A threonine on one strand of the target stood out in the starting model, where it was hydrogen-bonded by both the framework and CDR3 of a nanobody. The target was a DUF2187 domain-containing protein from Bacillota, possibly a single domain of it. All structures and outcomes described here were predicted by computer, and none was measured in an experiment.

Target sequence: MAKKARKAKIGDHILFLRKDQTFLGIVEIVRDNSVIVEISKEAAKELGYETNKTVVKHFNYVVIKDIATA

Starting nanobody: QVQLVESGGGLVQAGGSLRLSCAASGSTSSINIMGWYRQAPGKQRELVAAILNSGRTAYGDFVKGRFTISRGNAKNTVYLQMNSLSVEDTAVYYCAASSLSRGSIYATYWGQGTQVTVSS

A model of the two together, with the target as the first chain:
Amino acid sequence: MAKKARKAKIGDHILFLRKDQTFLGIVEIVRDNSVIVEISKEAAKELGYETNKTVVKHFNYVVIKDIATA
Amino acid sequence: QVQLVESGGGLVQAGGSLRLSCAASGSTSSINIMGWYRQAPGKQRELVAAILNSGRTAYGDFVKGRFTISRGNAKNTVYLQMNSLSVEDTAVYYCAASSLSRGSIYATYWGQGTQVTVSS
Repeated sequence: MAKKARKAKIGDHILFLRKDQTFLGIVEIVRDNSVIVEISKEAAKELGYETNKTVVKHFNYVVIKDIATA
Repeated sequence: QVQLVESGGGLVQAGGSLRLSCAASGSTSSINIMGWYRQAPGKQRELVAAILNSGRTAYGDFVKGRFTISRGNAKNTVYLQMNSLSVEDTAVYYCAASSLSRGSIYATYWGQGTQVTVSS
């Protein structure tokens, strides 16, 4: 059934697309249509953001539970 | 430089199956993640599936178990097996390859895309 897709939970690692690049984020807040994620300072600079947080809609990310960390 | 070549797209009836292939060439030793994205006309590009070097996978919400990403014997090839296709799956499907360093992904390479069209 098409309704069993995984939504991210607080603390999940996700991959999302922004400006034709794939970024890693850590979920801090889950909203009805999106998540608020923390990204690295390096990613924020690449995106031109003043903060290390951004909003990602649920259809625009995948959850990766077994991602290698640095 | 990484170059990605997709194949396997085409026209298929609803309920049918397709298998997409993507081969990466060039400077591929730094690729940590390969995956598939899709974009329908008038829609935003969305993540379909990703596979890490470890073999772990992740899928977009809409996949619902219908698609399976896998890696070929050559580590630079990935496949997307798409079953139970519906007209809502009609889109251009793009292969993507990404490098990962220190919790961030900075270099993503894209294929030219392959059209998948599902007729009812």

Residues were numbered sequentially along each chain, not by an antibody scheme. The threonine, target Thr22, bonded to binder Tyr37 and Thr108, while CDR2 lay against target Val62, Ile64, Asp66 and Ile67. Each mutant was made from, and compared with, the best design so far, called the reference.

## Mutant 1

L52W/Y106R scored below the starting design, which remained the reference. Binder Leu52 had rested against target Ile64 and Ile67, a good aliphatic match, while binder Tyr106 grazed target Gln21 and Thr22. The mutant could not be placed reliably, so its contacts offered no explanation.

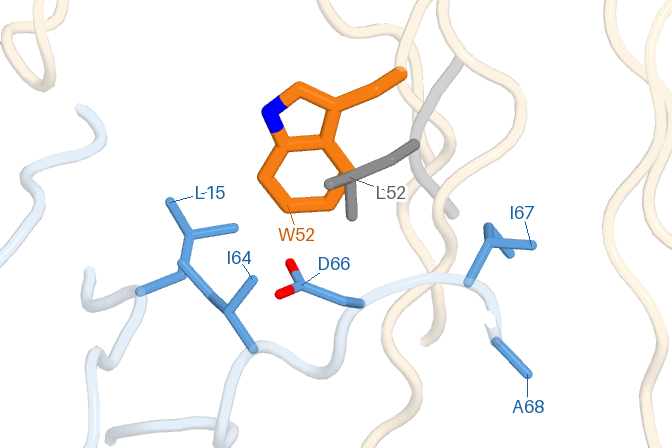
L52W is shown with the old side chain in gray, the new one in orange, and target residues including Ile64 and Ile67 in blue. In every panel, a dashed line is a polar contact in that particular model; the description keeps to bonds found in a majority of the models.

## Mutant 2

S99I/I105Y/T108N greatly increased predicted affinity and became the reference. Binder Ile105 had only brushed the target, whereas Tyr105 packed against target Gln21, Phe23, Ala43 and Glu46 and hydrogen-bonded to the glutamate. A ring with a polar tip plausibly suited this partly hydrophobic, partly charged patch. Binder Asn108 kept a bond to target Thr22 and reached the backbone of target Asp20. Binder position 99 made no lasting contact before or after. No mutation's contribution was isolated.

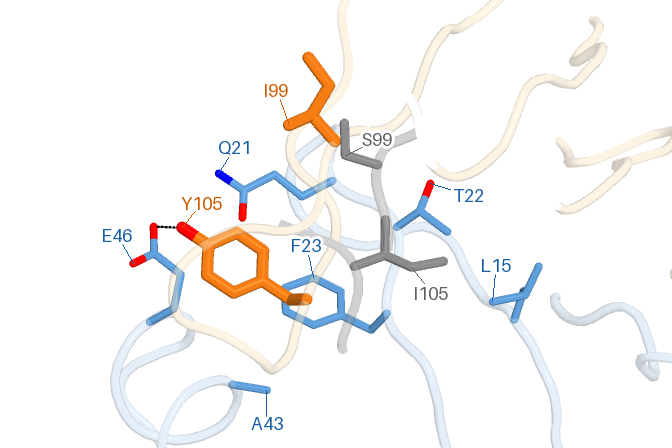
I105Y and S99I are shown with target Gln21, Phe23, Ala43 and Glu46.

## Mutant 3

M34I/Y105R/N108T came out far behind in the prediction and was discarded. It replaced the binder's tyrosine against target Phe23 and its asparagine bonded to target Asp20, while binder Met34 had made no stable contact. Losing those interactions may have mattered, but no dependable pose emerged.

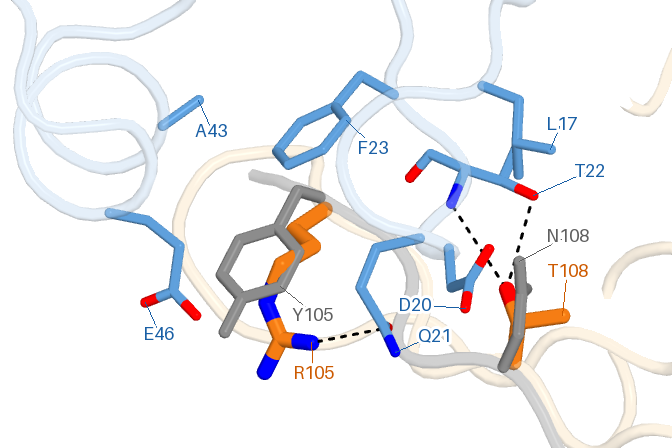
Y105R and N108T are shown with target Asp20, Thr22, Phe23 and Glu46.

## Mutant 4

L52R/Y106R was predicted to destabilize the complex severely. In the reference, binder Leu52 touched target Ile64, and binder Tyr106 lay on target Thr22, their backbones hydrogen-bonded. Positive charges may have fitted these uncharged partners poorly, although the mutant's placement was uncertain.

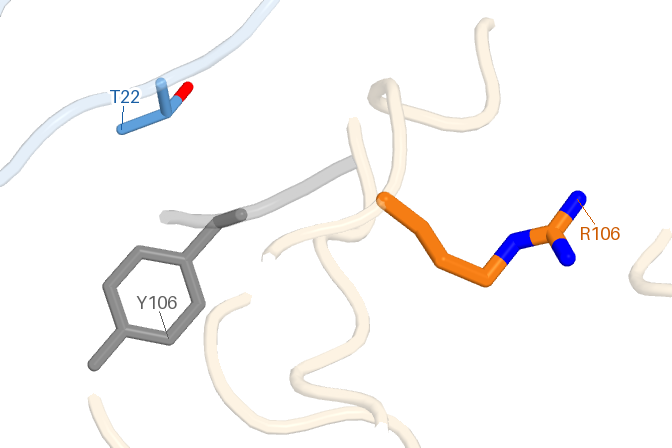
Y106R, laid onto the reference pose, is shown with target Thr22.

## Mutant 5

With Y59W/N108Y, predicted affinity decreased sharply. Binder Tyr59 had only skimmed target Val62 and Val63, but binder Asn108 had bonded to target Asp20 and Thr22. A bulky ring probably could not reproduce the small amide's geometry, though there was no trustworthy pose to confirm this.

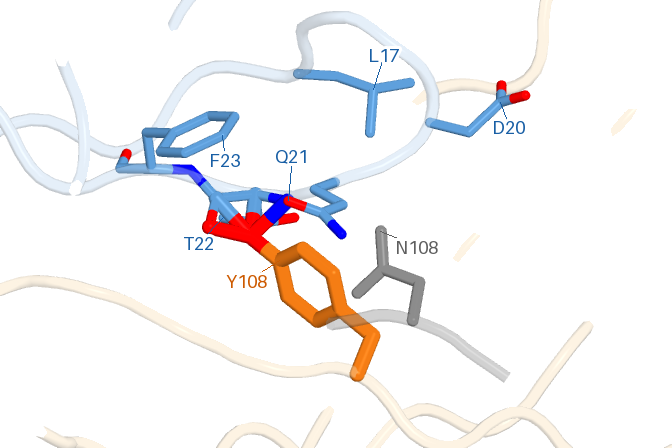
N108Y is shown with target Leu17, Asp20 and Thr22.

## Mutant 6

I33R/T57S scored far below the reference. Binder Ile33 had packed against target Leu15, and binder Thr57 had shared a backbone hydrogen bond with target Lys65. Serine could in principle keep that bond, making a charge beside leucine the likelier problem, but the new contacts were unresolved.

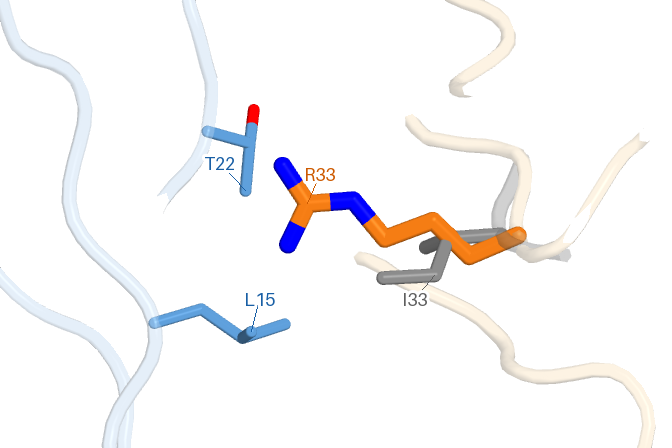
I33R, overlaid on the reference pose, is shown with target Leu15 and Thr22.

## Mutant 7

I33L/A58T/Y105L was predicted to be very harmful and gave no convincing pose. Binder Leu105 lacked the ring and hydroxyl that had engaged target Phe23 and Glu46, and binder Thr58 added bulk where alanine had met target Val62 and Ile64. Neither effect could be separated from the conservative I33L beside target Leu15.

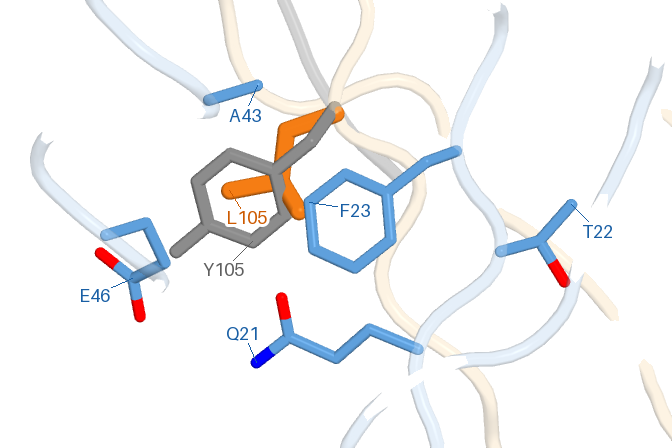
Y105L is shown with target Gln21, Phe23 and Glu46.

## Mutant 8

A58F/Y105F/N108H fell far behind in the prediction. Binder Phe105 retained a ring but could not hydrogen-bond to target Glu46. Because binder positions 58 and 108 were also enlarged at the interface, and the complex was not confidently modelled, the loss could not be assigned to the missing hydroxyl.

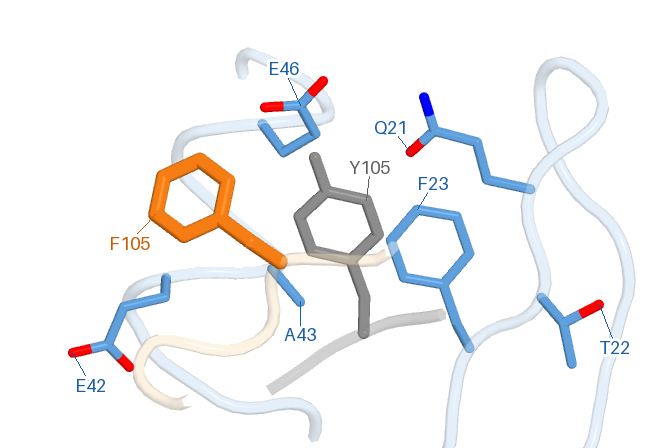
Y105F, placed on the reference pose, is shown with target Phe23, Ala43 and Glu46.

## Mutant 9

R56L/T57W/N108T scored below the reference. Binder Leu56 extended the arginine's contact with target Ile64 to target Lys65 and Asp66, and binder Trp57 added packing against target Lys65 and Ile67. Binder Thr108 bonded to target Gln21 and Thr22 but no longer to Asp20. Further hydrogen bonds appeared elsewhere, so the contacts did not readily explain the decline.

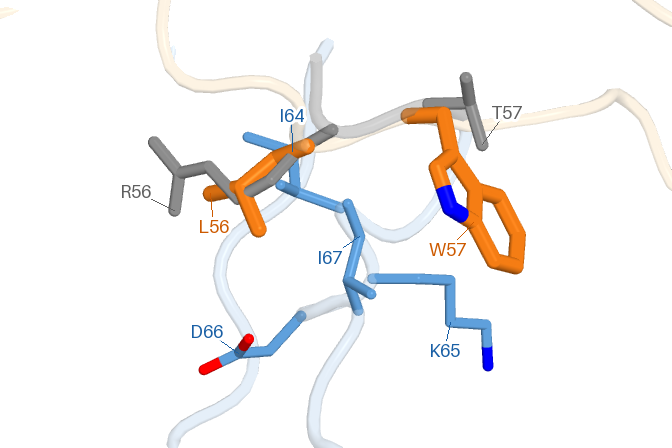
T57W and R56L are shown with target Ile64, Lys65, Asp66 and Ile67.

## Mutant 10

S104P/N108S caused a large decrease in predicted affinity. Proline removed the binder hydroxyl that had bonded to target Ser40 and would restrict the CDR3 backbone, while serine may have been too short to bridge target Asp20 and Thr22. Without a reliable pose, both ideas remained conjecture.

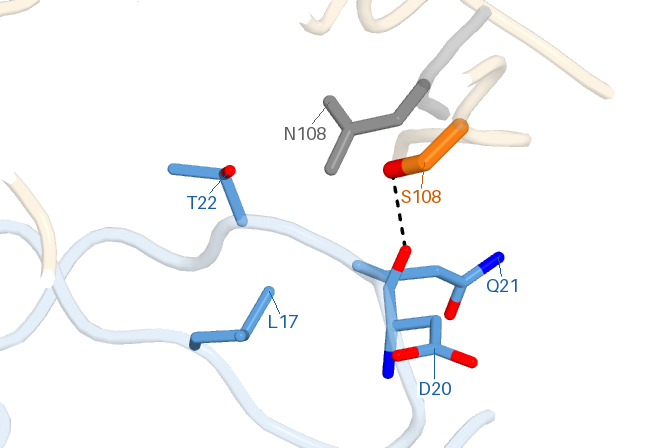
N108S is shown with target Asp20, Gln21 and Thr22.

## Mutant 11

L52V/Y106N was predicted to destabilize the complex strongly. Both mutations shrank binder side chains that had lain against the target, at Ile64 and Thr22 respectively. Lost packing was a plausible cause, although the mutant's position on the target was unclear.

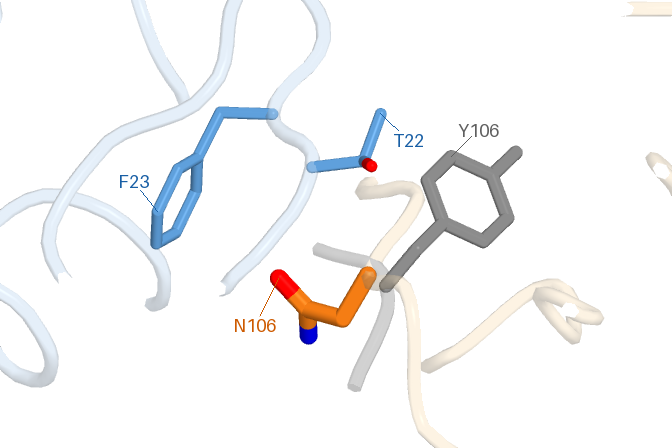
Y106N is shown with target Thr22 and Phe23.

## Mutant 12

L52W/Y105T scored far below the reference, which was still mutant 2. Binder Trp52 kept contact with target Ile64 and reached target Leu15. Binder Thr105, however, held only target Phe23 among the tyrosine's partners, which suggested that it was too small for the patch. Hydrogen bonds to target Ser40 and Lys65 also disappeared, while one formed with target Leu24.

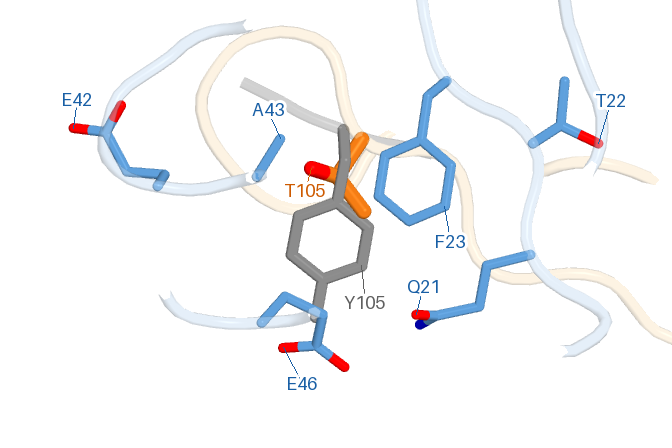
Y105T is shown with target Gln21, Phe23, Ala43 and Glu46.

## Mutant 13

R56G/A58G came out ahead in the prediction and became the reference. Binder Gly56 gave up the arginine's contact with target Ile64, and binder Gly58 merely grazed the strand that alanine had packed against. Binder Leu52 gained target Ile67, while binder Thr57 lost its backbone bond to target Lys65. The glycines may have let CDR2 settle differently, but contacts alone did not account for the gain.

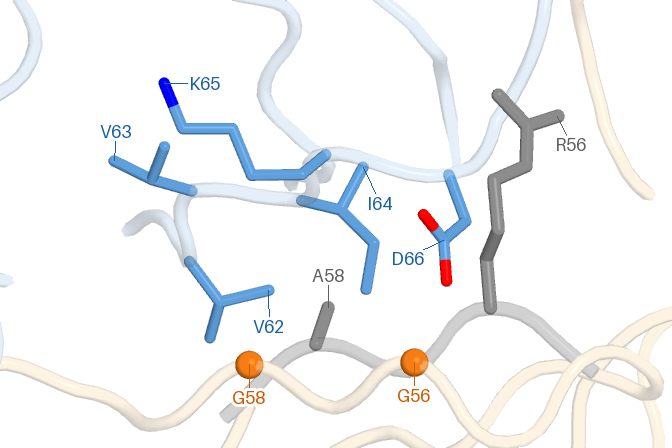
R56G and A58G are shown with target Val62 through Asp66.

## Mutant 14

I33L/S104G was predicted to be helpful and was carried forward as the reference. Binder Leu33 touched target Leu15 more lightly than isoleucine had. Binder Ser104 had by then been packed and backbone-bonded to target Leu24, whereas glycine only brushed target Leu24, Ser40 and Ala70. These lighter contacts left the improvement unexplained, though extra backbone freedom beside binder Tyr105 was a possibility.

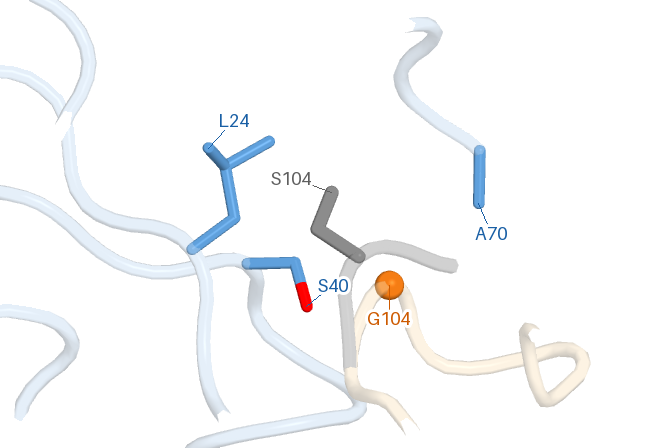
S104G is shown with target Leu24, Ser40 and Ala70.

## Mutant 15

For S54Y/Y59Q/Y106I, predicted affinity decreased steeply. The pose shifted, and binder position 106 left target Thr22 and Ile67 for Gln21 and Glu46. Binder Tyr105 moved from its patch to target Leu15, suggesting that CDR3 had slipped out of register. Binder Gln59 also lost the tyrosine's packing against target Lys3, and binder position 54 lost a faint contact with target Asp66.

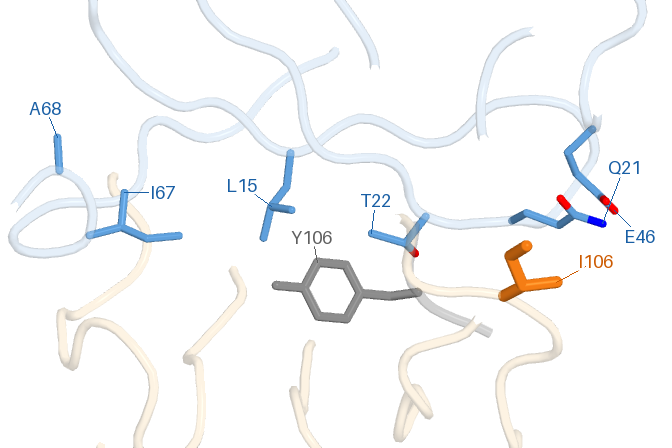
Y106I is shown with target Gln21, Thr22, Glu46 and Ile67.

## Mutant 16

L52Y/G103I/Y106E finished far behind the reference in the prediction. Binder Tyr52 and Ile103 kept their predecessors' contacts, and binder Glu106 stayed on target Thr22 but lost target Ile67, a poor partner for a carboxylate. The pose shifted, and binder Asn108 no longer bonded to target Asp20. Either loss may have contributed.

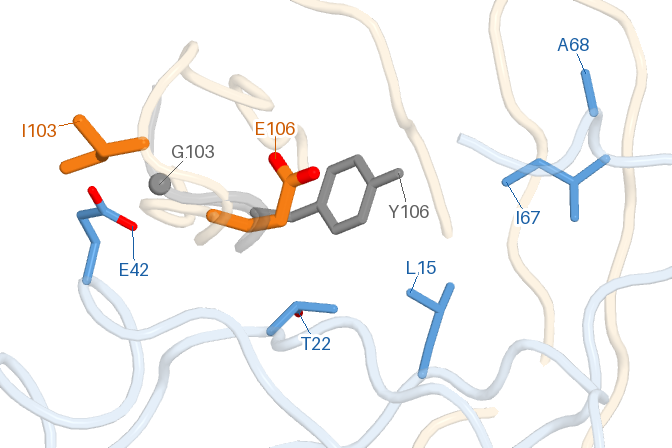
Y106E and G103I are shown with target Thr22, Glu42 and Ile67.

## Mutant 17

T57D/G58F was predicted to be highly harmful and was not kept. Both binder positions had made only glancing contacts. Binder Asp57 now formed a salt bridge with target Lys3, and binder Phe58 covered target Val62 through Ile64. However, binder Leu47 lost target Leu15 and binder Leu52 lost target Ile64, so the ring may have displaced more useful packing.

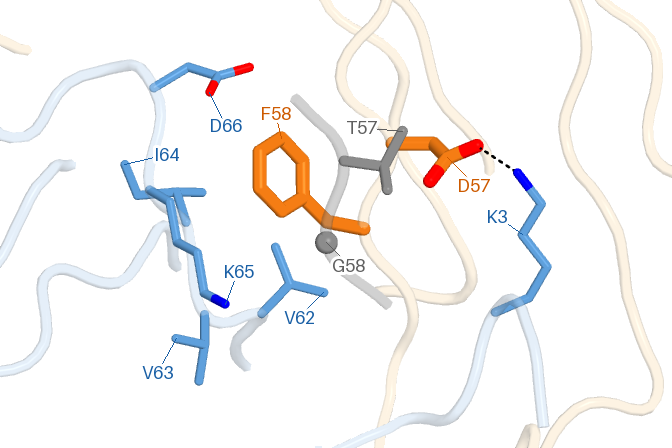
G58F and T57D are shown with target Lys3, Val62, Val63 and Ile64.

## Final design

The best design was mutant 14, which carried I33L/R56G/A58G/S99I/S104G/I105Y/T108N. It scored far above the start, and its interface was predicted with moderate confidence.

Final nanobody: QVQLVESGGGLVQAGGSLRLSCAASGSTSSINLMGWYRQAPGKQRELVAAILNSGGTGYGDFVKGRFTISRGNAKNTVYLQMNSLSVEDTAVYYCAASILSRGGYYANYWGQGTQVTVSS

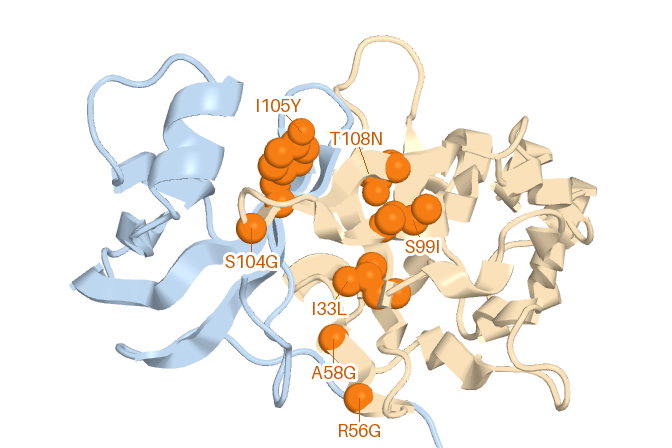
The final complex is shown with the target in pale blue, the binder in pale orange and side chains that differ from the start as orange spheres.

Because mutations always came in groups, preferences at single positions were inferences. The predictions favored a CDR3 laid along target Asp20 to Phe23. Binder position 105 did best with tyrosine against target Phe23 and Glu46, position 106 with tyrosine spanning target Thr22 and Ile67, and position 108 with a small amide bonding to target Asp20 and Thr22.

Hydrophobic packing completed the modelled interface, with binder Leu52 on target Ile64 and Ile67. In the framework, which was never varied, binder Leu47 met target Leu15 and Val62, and binder Tyr37, Arg45 and Trp110 lay against target Leu17. The predictions also favored glycine at binder positions 56, 58 and 104, even at the cost of contacts. They disfavored mutants with added bulk at binder position 58, arginine at 33, proline at 104, or any tested replacement of binder Leu52, Tyr105, Tyr106 or Asn108.